Scientist: The target is a chemotaxis protein from Actinomyces, possibly just one domain of it: MSDSLQDVINAAYRIGDSTRDVCDRSRSSADRLARLGQELAVVTRPSRSGGEAAAQTMEAVRAVRQAVVALGALRREVDTFVRAARQ

The starting binder is an antibody Fv: VH: EVQLVESGGGLVQPGGSLRLSCAASGFTISDYYMHWVRQAPGKGLEWVGWIRIRRDKTDYADSVKGRFTISADTSKNTAYLQMNSLRAEDTAVYYCARESMSLDYWGQGTLVTVSS VL: DIQMTQSPSSLSASVGDRVTITCRASQDIGGDLAWYQQKPGKAPKLLIYSASDLESGVPSRFSGSGSGTDFTLTISSLQPEDFATYYCQQYLLNPWTFGQGTKVEIK

Modelled complex:
Amino acid sequence: MSDSLQDVINAAYRIGDSTRDVCDRSRSSADRLARLGQELAVVTRPSRSGGEAAAQTMEAVRAVRQAVVALGALRREVDTFVRAARQ
Amino acid sequence: EVQLVESGGGLVQPGGSLRLSCAASGFTISDYYMHWVRQAPGKGLEWVGWIRIRRDKTDYADSVKGRFTISADTSKNTAYLQMNSLRAEDTAVYYCARESMSLDYWGQGTLVTVSS
Amino acid sequence: DIQMTQSPSSLSASVGDRVTITCRASQDIGGDLAWYQQKPGKAPKLLIYSASDLESGVPSRFSGSGSGTDFTLTISSLQPEDFATYYCQQYLLNPWTFGQGTKVEIK
């Protein structure tokens, strides 16, 4: 019976750890996309359609960075749960 | 009960090398991101890098990337900071710290002085 | 990189005073903000995490507030043991970055 609470706490730790890892991978992906977007903007500068593709790439970067903020909120909720359950 | 003890600091010449140790007790280091943070005399705090042992991943501040390497020995519950190509601006107290949400436990630090 | 700007850089206060320290992030960090206290010759000590959550064992006179880019640490009634340097720190994005610190001195 007491082990079922510990199992939930352990699952929460695993979720928190996995969320931290997803954040790190997402940061790396956003950084790579930002560099590619800058390169695309330079290569396609004579073309209006190329500029639009670069802008869309930067929108994707912004969306990924917003997801990282949301994952931070998830990490905080998991931590709150764990701290409360251990009291 | 949670303790972190840094060791290995000392005086070293520019271009030299030094390895710092962070011995942990009261928890298993492979369960956490472990960080190094440094503080130059009379200055603020500067993040150096972290290791996540179970994912075999590290990351570093640009100021030390390529010169410093973070590693660990899980059988000794100890993290390491290998510092190569040391410069005068690397002079600092070096702390290791554990990450829960942020850095909840710190060691007392070990001083590294890089001087001719 | 996310720059963290603290103000003031130093302040003088008397026991019993209300002290407020501010920290501004160069971009939105949500609530991934910590506050540390450091006394001379000692390691930093975590006071506040997640912008407003008090670390276990930290006196309730310490409080944190803010979200996004603007954050505040408040000491409601300054005590003799609170004379120290305080650092804010973001942990949303690598590299993790600290404010320059605020030294709180006795008047």

Where does it sit?

Colleague: On a highly charged helical surface. Its heavy chain meets D17, R20, D21 and D24, its light chain meets R27, V68, V69 and R83, and both reach the area around R75 and R76. H: and L: mark the binder's chains, each numbered sequentially, and target residues have no prefix. Every structure and outcome here is a model's prediction, not a laboratory measurement.

Scientist: With H:K57→E, how would the binder fare?

Colleague: Likely on par with the start, which remains the incumbent. This CDR-H2 lysine only grazes D21, D24 and R25. Glutamate puts a negative charge near D21, but such a loose contact apparently tolerates it.

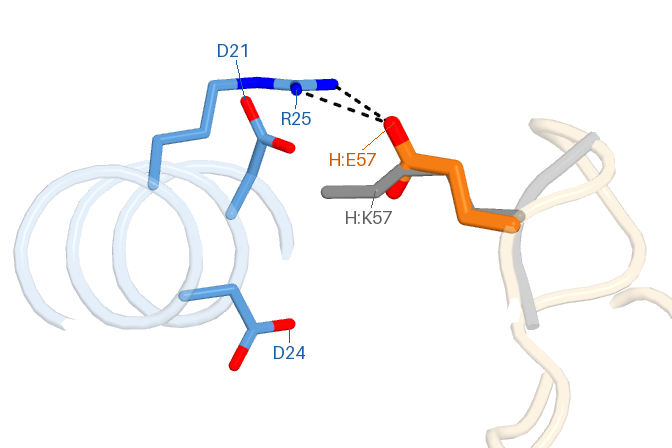
H:K57→E near D21, D24 and R25, with the old side chain gray, the new one orange and target residues blue. Throughout, dashed lines are the polar contacts of just the one model drawn; only those that persist from model to model count as bonds in the text.

Scientist: Imagine a design differing only by H:Y33→W. How would its predicted affinity compare?

Colleague: Lower, by prediction, so we keep tyrosine. It rests against R20 from CDR-H1, whereas the tryptophan design cannot be placed reliably. The larger ring may not fit there.

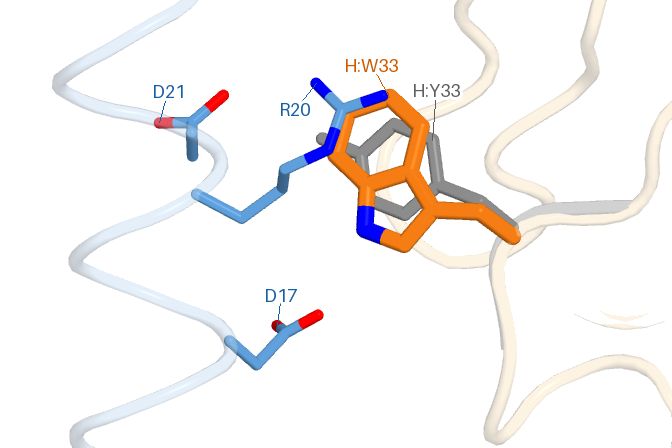
H:Y33→W laid onto the earlier design's pose, near D17, R20 and D21.

Scientist: Which way does the modelled affinity move with L:L93→F?

Colleague: Sharply upward in the prediction, making this the incumbent. Leucine in CDR-L3 lies against R27, and phenylalanine reaches V68 as well. A broad ring plausibly covers the arginine's stem and the nonpolar valine better. Elsewhere, H:Y33 gains a hydrogen bond to D17 and H:R54 meets Y13, although the salt bridges from H:R55 to D17 and H:E99 to R75 disappear.

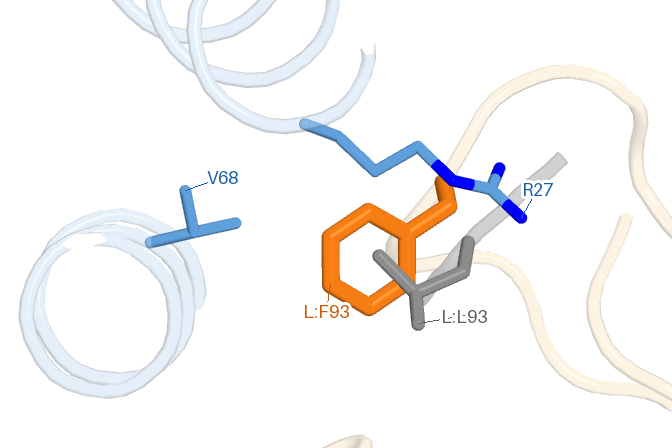
L:L93→F with R27 and V68.

Scientist: What is the expected outcome of H:S100→N + L:D32→S?

Colleague: Much weaker binding is predicted, so neither stays. In the incumbent, H:S100 in CDR-H3 hydrogen-bonds to R83, and L:D32 in CDR-L1 forms salt bridges with R75 and R76. The new design has no dependable pose. Losing the acid beside those arginines is a plausible cause, but the replacements cannot be separated.

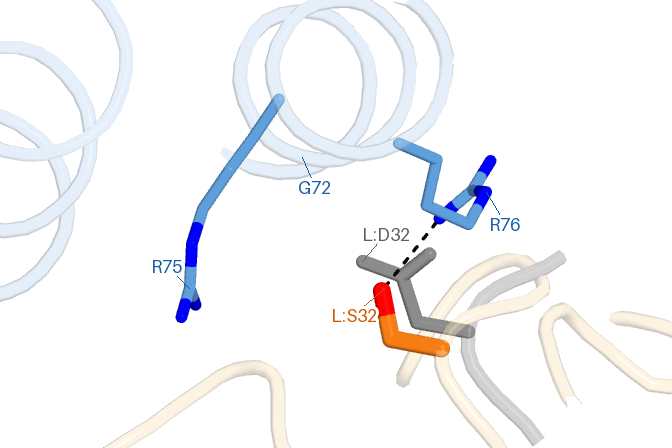
L:D32→S near G72, R75 and R76.

Scientist: Would H:R54→I + H:E99→W be expected to raise or lower binding?

Colleague: The pair is predicted to lower it, and the incumbent stands. In CDR-H2, arginine leans on Y13, which isoleucine hardly reaches. In CDR-H3, glutamate pairs with R20, while tryptophan just brushes R75 and D79. L:W96 gains contact with R20, but H:D104 loses its salt bridge to R83. Trading charged partners for loose nonpolar contacts seems costly, though either replacement could be responsible.

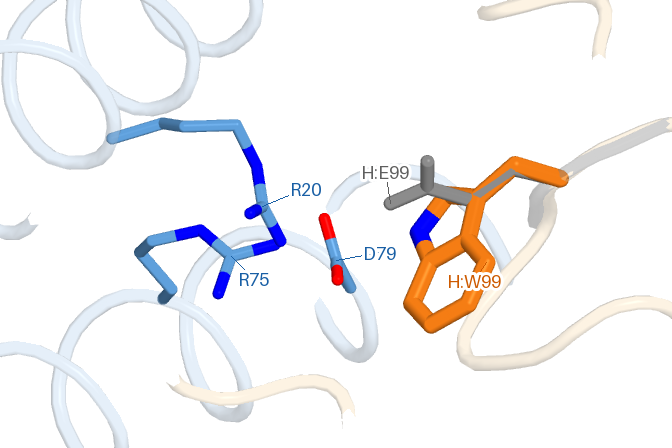
H:E99→W near R20, R75 and D79.

Scientist: How would the binder fare with H:Y33→H?

Colleague: Likely better, and it becomes the incumbent. Tyrosine hydrogen-bonds to D17 and rests on R20, while histidine bonds to both Y13 and D17. H:W50 now covers R20, H:R52 gains a salt bridge to D21, and the H:D31 backbone bonds to R86. Given the tryptophan result, this position seems to prefer a compact polar ring.

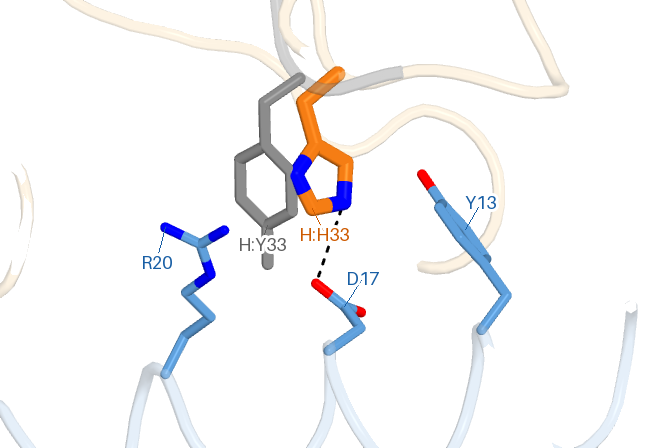
H:Y33→H with Y13, D17 and R20.

Scientist: Suppose the only difference is L:D32→R. How does the computed affinity compare?

Colleague: It is predicted to be far lower, so aspartate stays. No trustworthy pose emerges, but the chemistry suggests a reason: the acid that pairs with R75 and R76 becomes a long, positive side chain that should repel them.

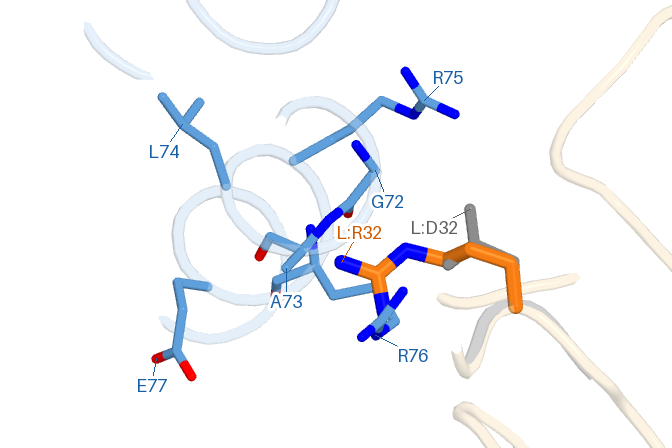
L:D32→R laid onto the earlier design's pose, near G72, R75, R76 and E77.

Scientist: In which direction does H:R52→H take the predicted affinity?

Colleague: Steeply downward, the model says, so it is dropped. This CDR-H2 arginine forms salt bridges with D17 and D21. Histidine, shorter and mostly neutral, only touches and hydrogen-bonds to D17. H:H33 gains a bond to R20, but it and H:R54 both lose Y13. Spanning the aspartates probably takes arginine's reach and charge.

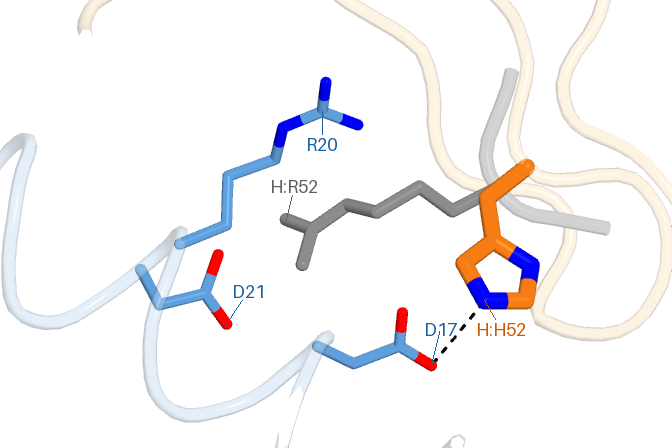
H:R52→H with D17, R20 and D21.

Scientist: What should we expect from H:S100→Q?

Colleague: Greatly diminished binding, by prediction, so we keep serine. In this incumbent it only skims D79 and R83. Glutamine bonds to R86 and, through its backbone, to R83, and H:M101 gains contact with R75 and R76. However, H:D31 loses R86 and H:H33 loses Y13. The longer side chain may win its own contacts at the expense of CDR-H1.

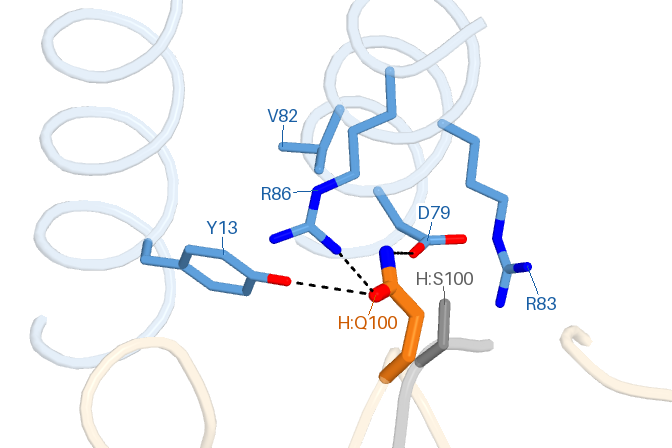
H:S100→Q near Y13, D79, R83 and R86.

Scientist: Would H:Y32→R be expected to raise or lower binding?

Colleague: It is expected to lower it a great deal, leaving the incumbent in place. This CDR-H1 tyrosine sits at the fringe of Y13 and R86. Arginine brings a positive charge close to R86, and the neighbors H:D31 and H:H33 lose R86 and Y13 respectively. H:E99 regains R75, evidently without compensating. Repulsion may be part of the cost.

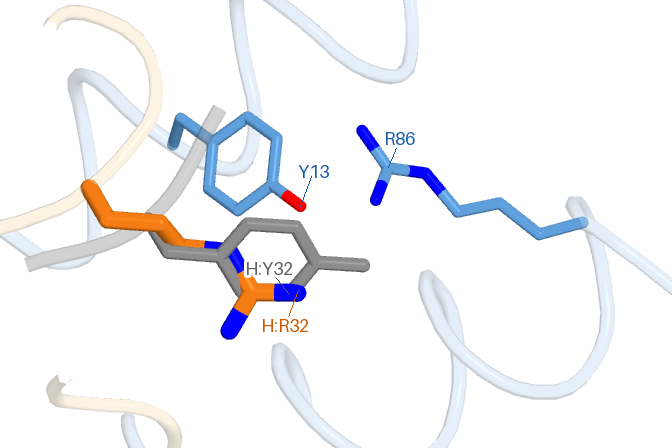
H:Y32→R near Y13 and R86.

Scientist: And how would it fare with H:Y32→F?

Colleague: Likely far worse, so tyrosine stays. Phenylalanine grazes Y13 and R86 just as tyrosine does, and H:R55 loses contact with S18. That hardly explains so large a drop. Since a neutral ring also suffers, charge cannot be the whole story here, and tyrosine itself, perhaps its hydroxyl, seems to matter.

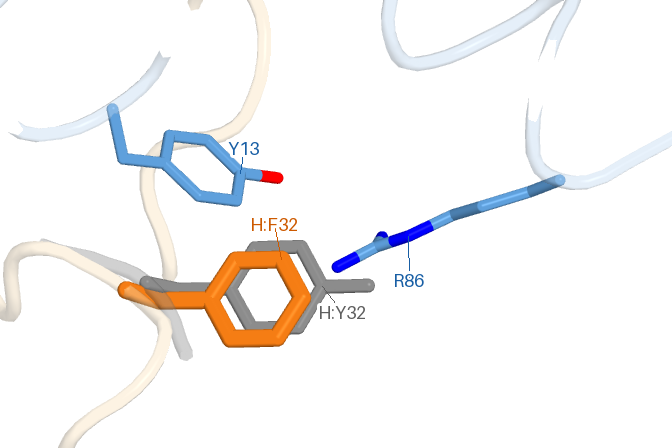
H:Y32→F near Y13 and R86.

Scientist: Picture the incumbent with H:S100→R. How would its expected affinity compare?

Colleague: Much lower, as modelled, so it is not carried forward. Unlike serine, arginine makes a salt bridge with D79, but it also comes close to the positive R83. As with glutamine, H:M101 gains R75 and R76 while H:D31 loses R86 and H:H33 loses Y13. The shared pattern suggests that length is the trouble, whatever the charge.

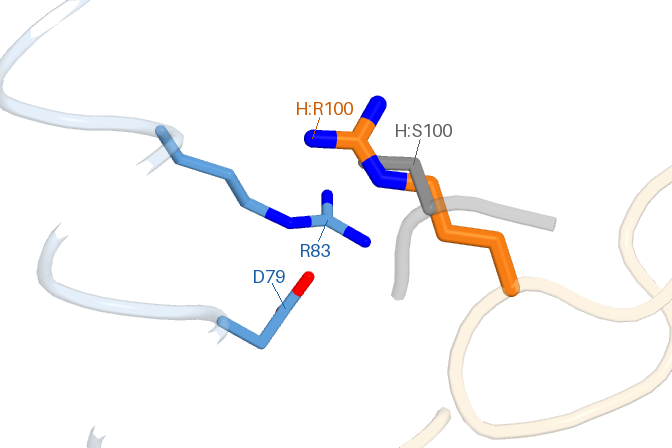
H:S100→R with D79 and R83.

Scientist: Where does the computed affinity go with H:D31→G + L:D32→N?

Colleague: Far downward in the prediction, and both aspartates stay. H:D31 lies against R86 and bonds to it through the backbone, while L:D32 pairs with R75 and R76. The new pose is too uncertain to read. Glycine could loosen CDR-H1, and asparagine keeps aspartate's shape without its charge, but the blame cannot be divided.

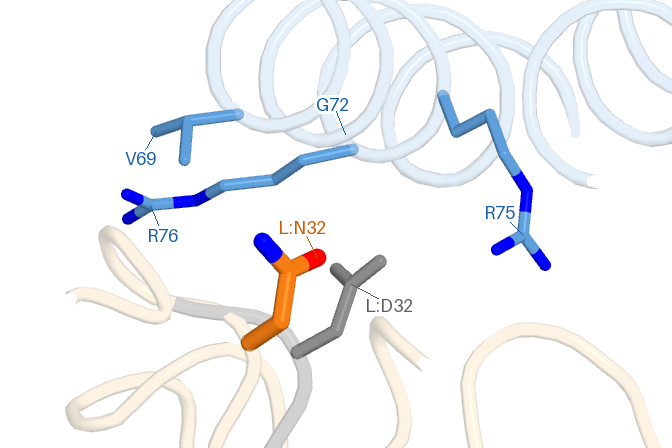
L:D32→N near V69, G72, R75 and R76.

Scientist: What outcome is expected for L:G31→P?

Colleague: A large predicted loss of binding, so glycine remains. It has only a glancing contact with R76, and the proline design has no reliable placement, so contacts say little. Proline restricts the backbone and might bend CDR-L1 right beside L:D32.

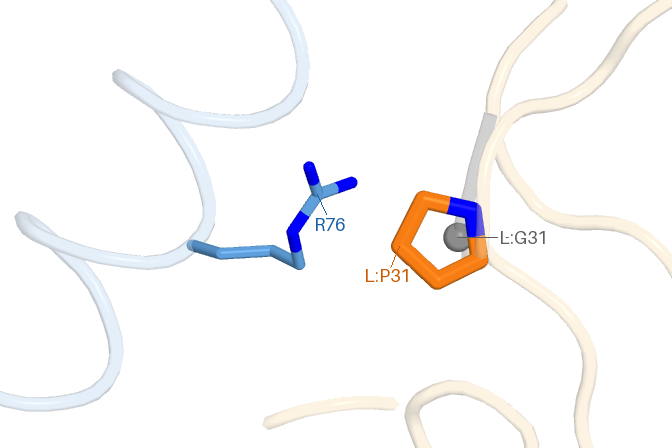
L:G31→P near R76.

Scientist: Is L:Y49→W predicted to raise or lower binding?

Colleague: It is expected to lower it severely, and the incumbent holds. This framework tyrosine now only brushes R83, and the model cannot settle on a pose with tryptophan. So faint a contact doesn't account for the loss, though the bigger ring might disturb nearby loops.

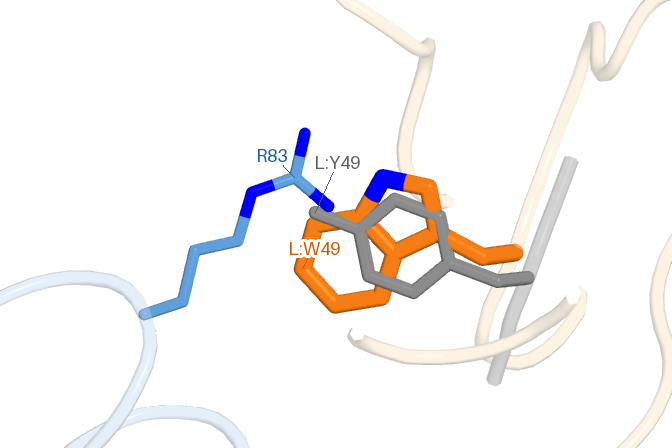
L:Y49→W near R83.

Scientist: How would a design carrying L:Q27→H + L:Y49→E fare?

Colleague: Likely far worse, so neither is kept. L:Q27 in CDR-L1 lies at the edge of R27, D31 and R65, and L:Y49 at the edge of R83. Glutamate might seem a natural partner for R83, yet no convincing pose results. The tyrosine could have a structural role, although the histidine may also contribute.

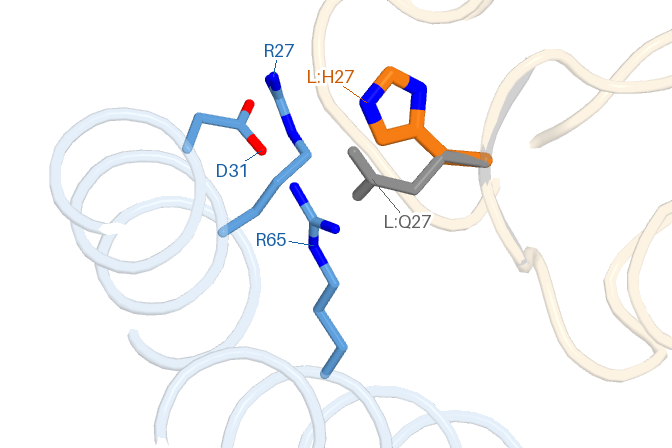
L:Q27→H laid onto the earlier design's pose, near R27, D31 and R65.

Scientist: Imagine changing only L:N94→T + L:W96→H. How would the modelled affinity compare?

Colleague: Higher, by prediction, and this is the new incumbent. Both sit in CDR-L3. Asparagine touches and hydrogen-bonds to D24, with a backbone bond to R27. Threonine keeps those D24 contacts and turns its backbone bond to D24 too. Histidine, like tryptophan, scarcely reaches R20. Nearby, L:Y91 gains a backbone bond to R20 and contact with R75, and L:F93 adds C23, while L:L92 loses V69. Smaller side chains may let the loop settle closer, but the credit belongs to the pair.

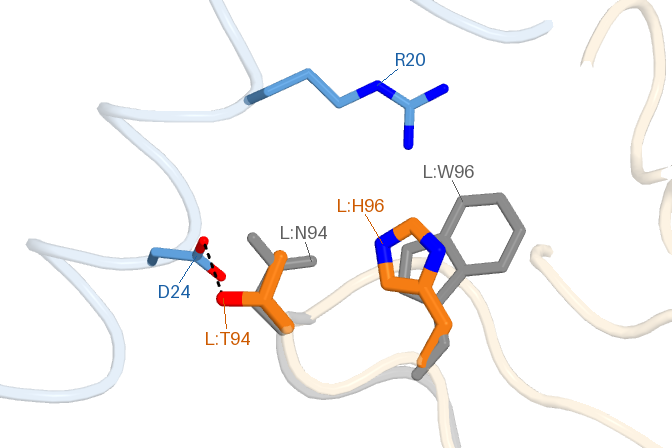
L:N94→T + L:W96→H near R20 and D24.

Scientist: Which way does L:F93→R move the predicted affinity?

Colleague: Strongly downward, according to the model, so phenylalanine stays. Its ring lies against C23, R27 and V68, whereas the arginine design yields no credible pose. A positive charge presumably suits neither R27 nor the nonpolar surface beside it.

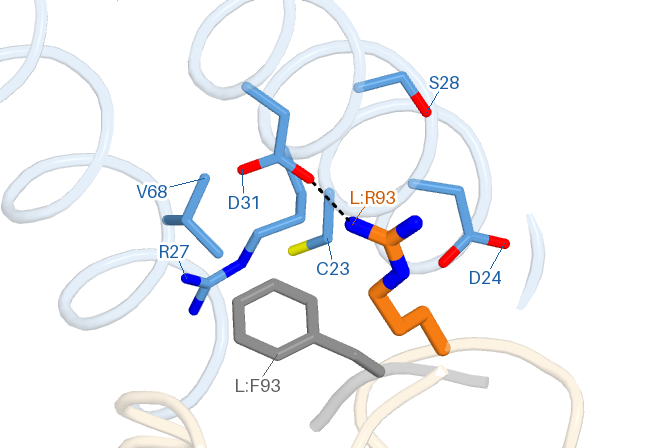
L:F93→R near C23, D24, R27 and V68.

Scientist: Which design is best overall?

Colleague: The one with H:Y33→H + L:L93→F + L:N94→T + L:W96→H. It has a confidently modelled interface and is predicted to bind far better than the start: VH: EVQLVESGGGLVQPGGSLRLSCAASGFTISDYHMHWVRQAPGKGLEWVGWIRIRRDKTDYADSVKGRFTISADTSKNTAYLQMNSLRAEDTAVYYCARESMSLDYWGQGTLVTVSS VL: DIQMTQSPSSLSASVGDRVTITCRASQDIGGDLAWYQQKPGKAPKLLIYSASDLESGVPSRFSGSGSGTDFTLTISSLQPEDFATYYCQQYLFTPHTFGQGTKVEIK

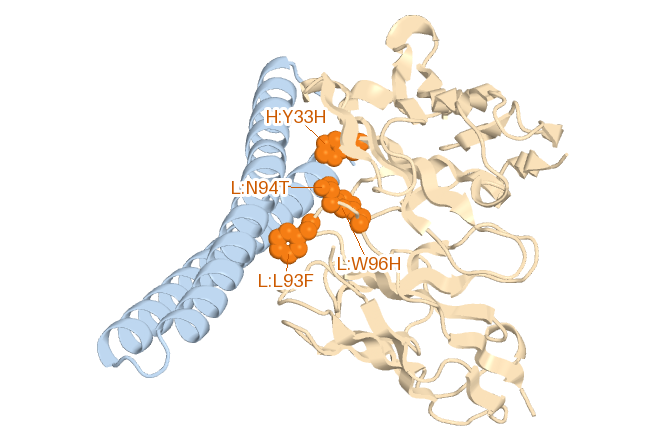
The final complex, with the target pale blue, the binder pale orange and side chains that differ from the start as orange spheres.

Scientist: So what does this target want from a binder?

Colleague: The predictions favor matching its charges patch by patch. D17 and D21 take long positive side chains, most clearly H:R52, supported by H:R55 and H:K57. The target's arginines take acids: L:D32 for R75 and R76, H:E99 for R20, and H:D104 and L:E55 for R83. The predictions also favor an aromatic ring at L:93 over C23, R27 and V68, a compact polar ring at H:33 between Y13 and D17, and, as a pair, L:T94 on D24 with L:H96 nearby.

They disfavor new positive charges beside the target's arginines, extra bulk at H:33 or H:100, and new contacts that cost CDR-H1 its hold on Y13 and R86. Nor does a light contact make a position free to change: H:Y32, L:G31 and L:Y49 hardly touch the target, yet every design replacing one of them is predicted to bind far more weakly.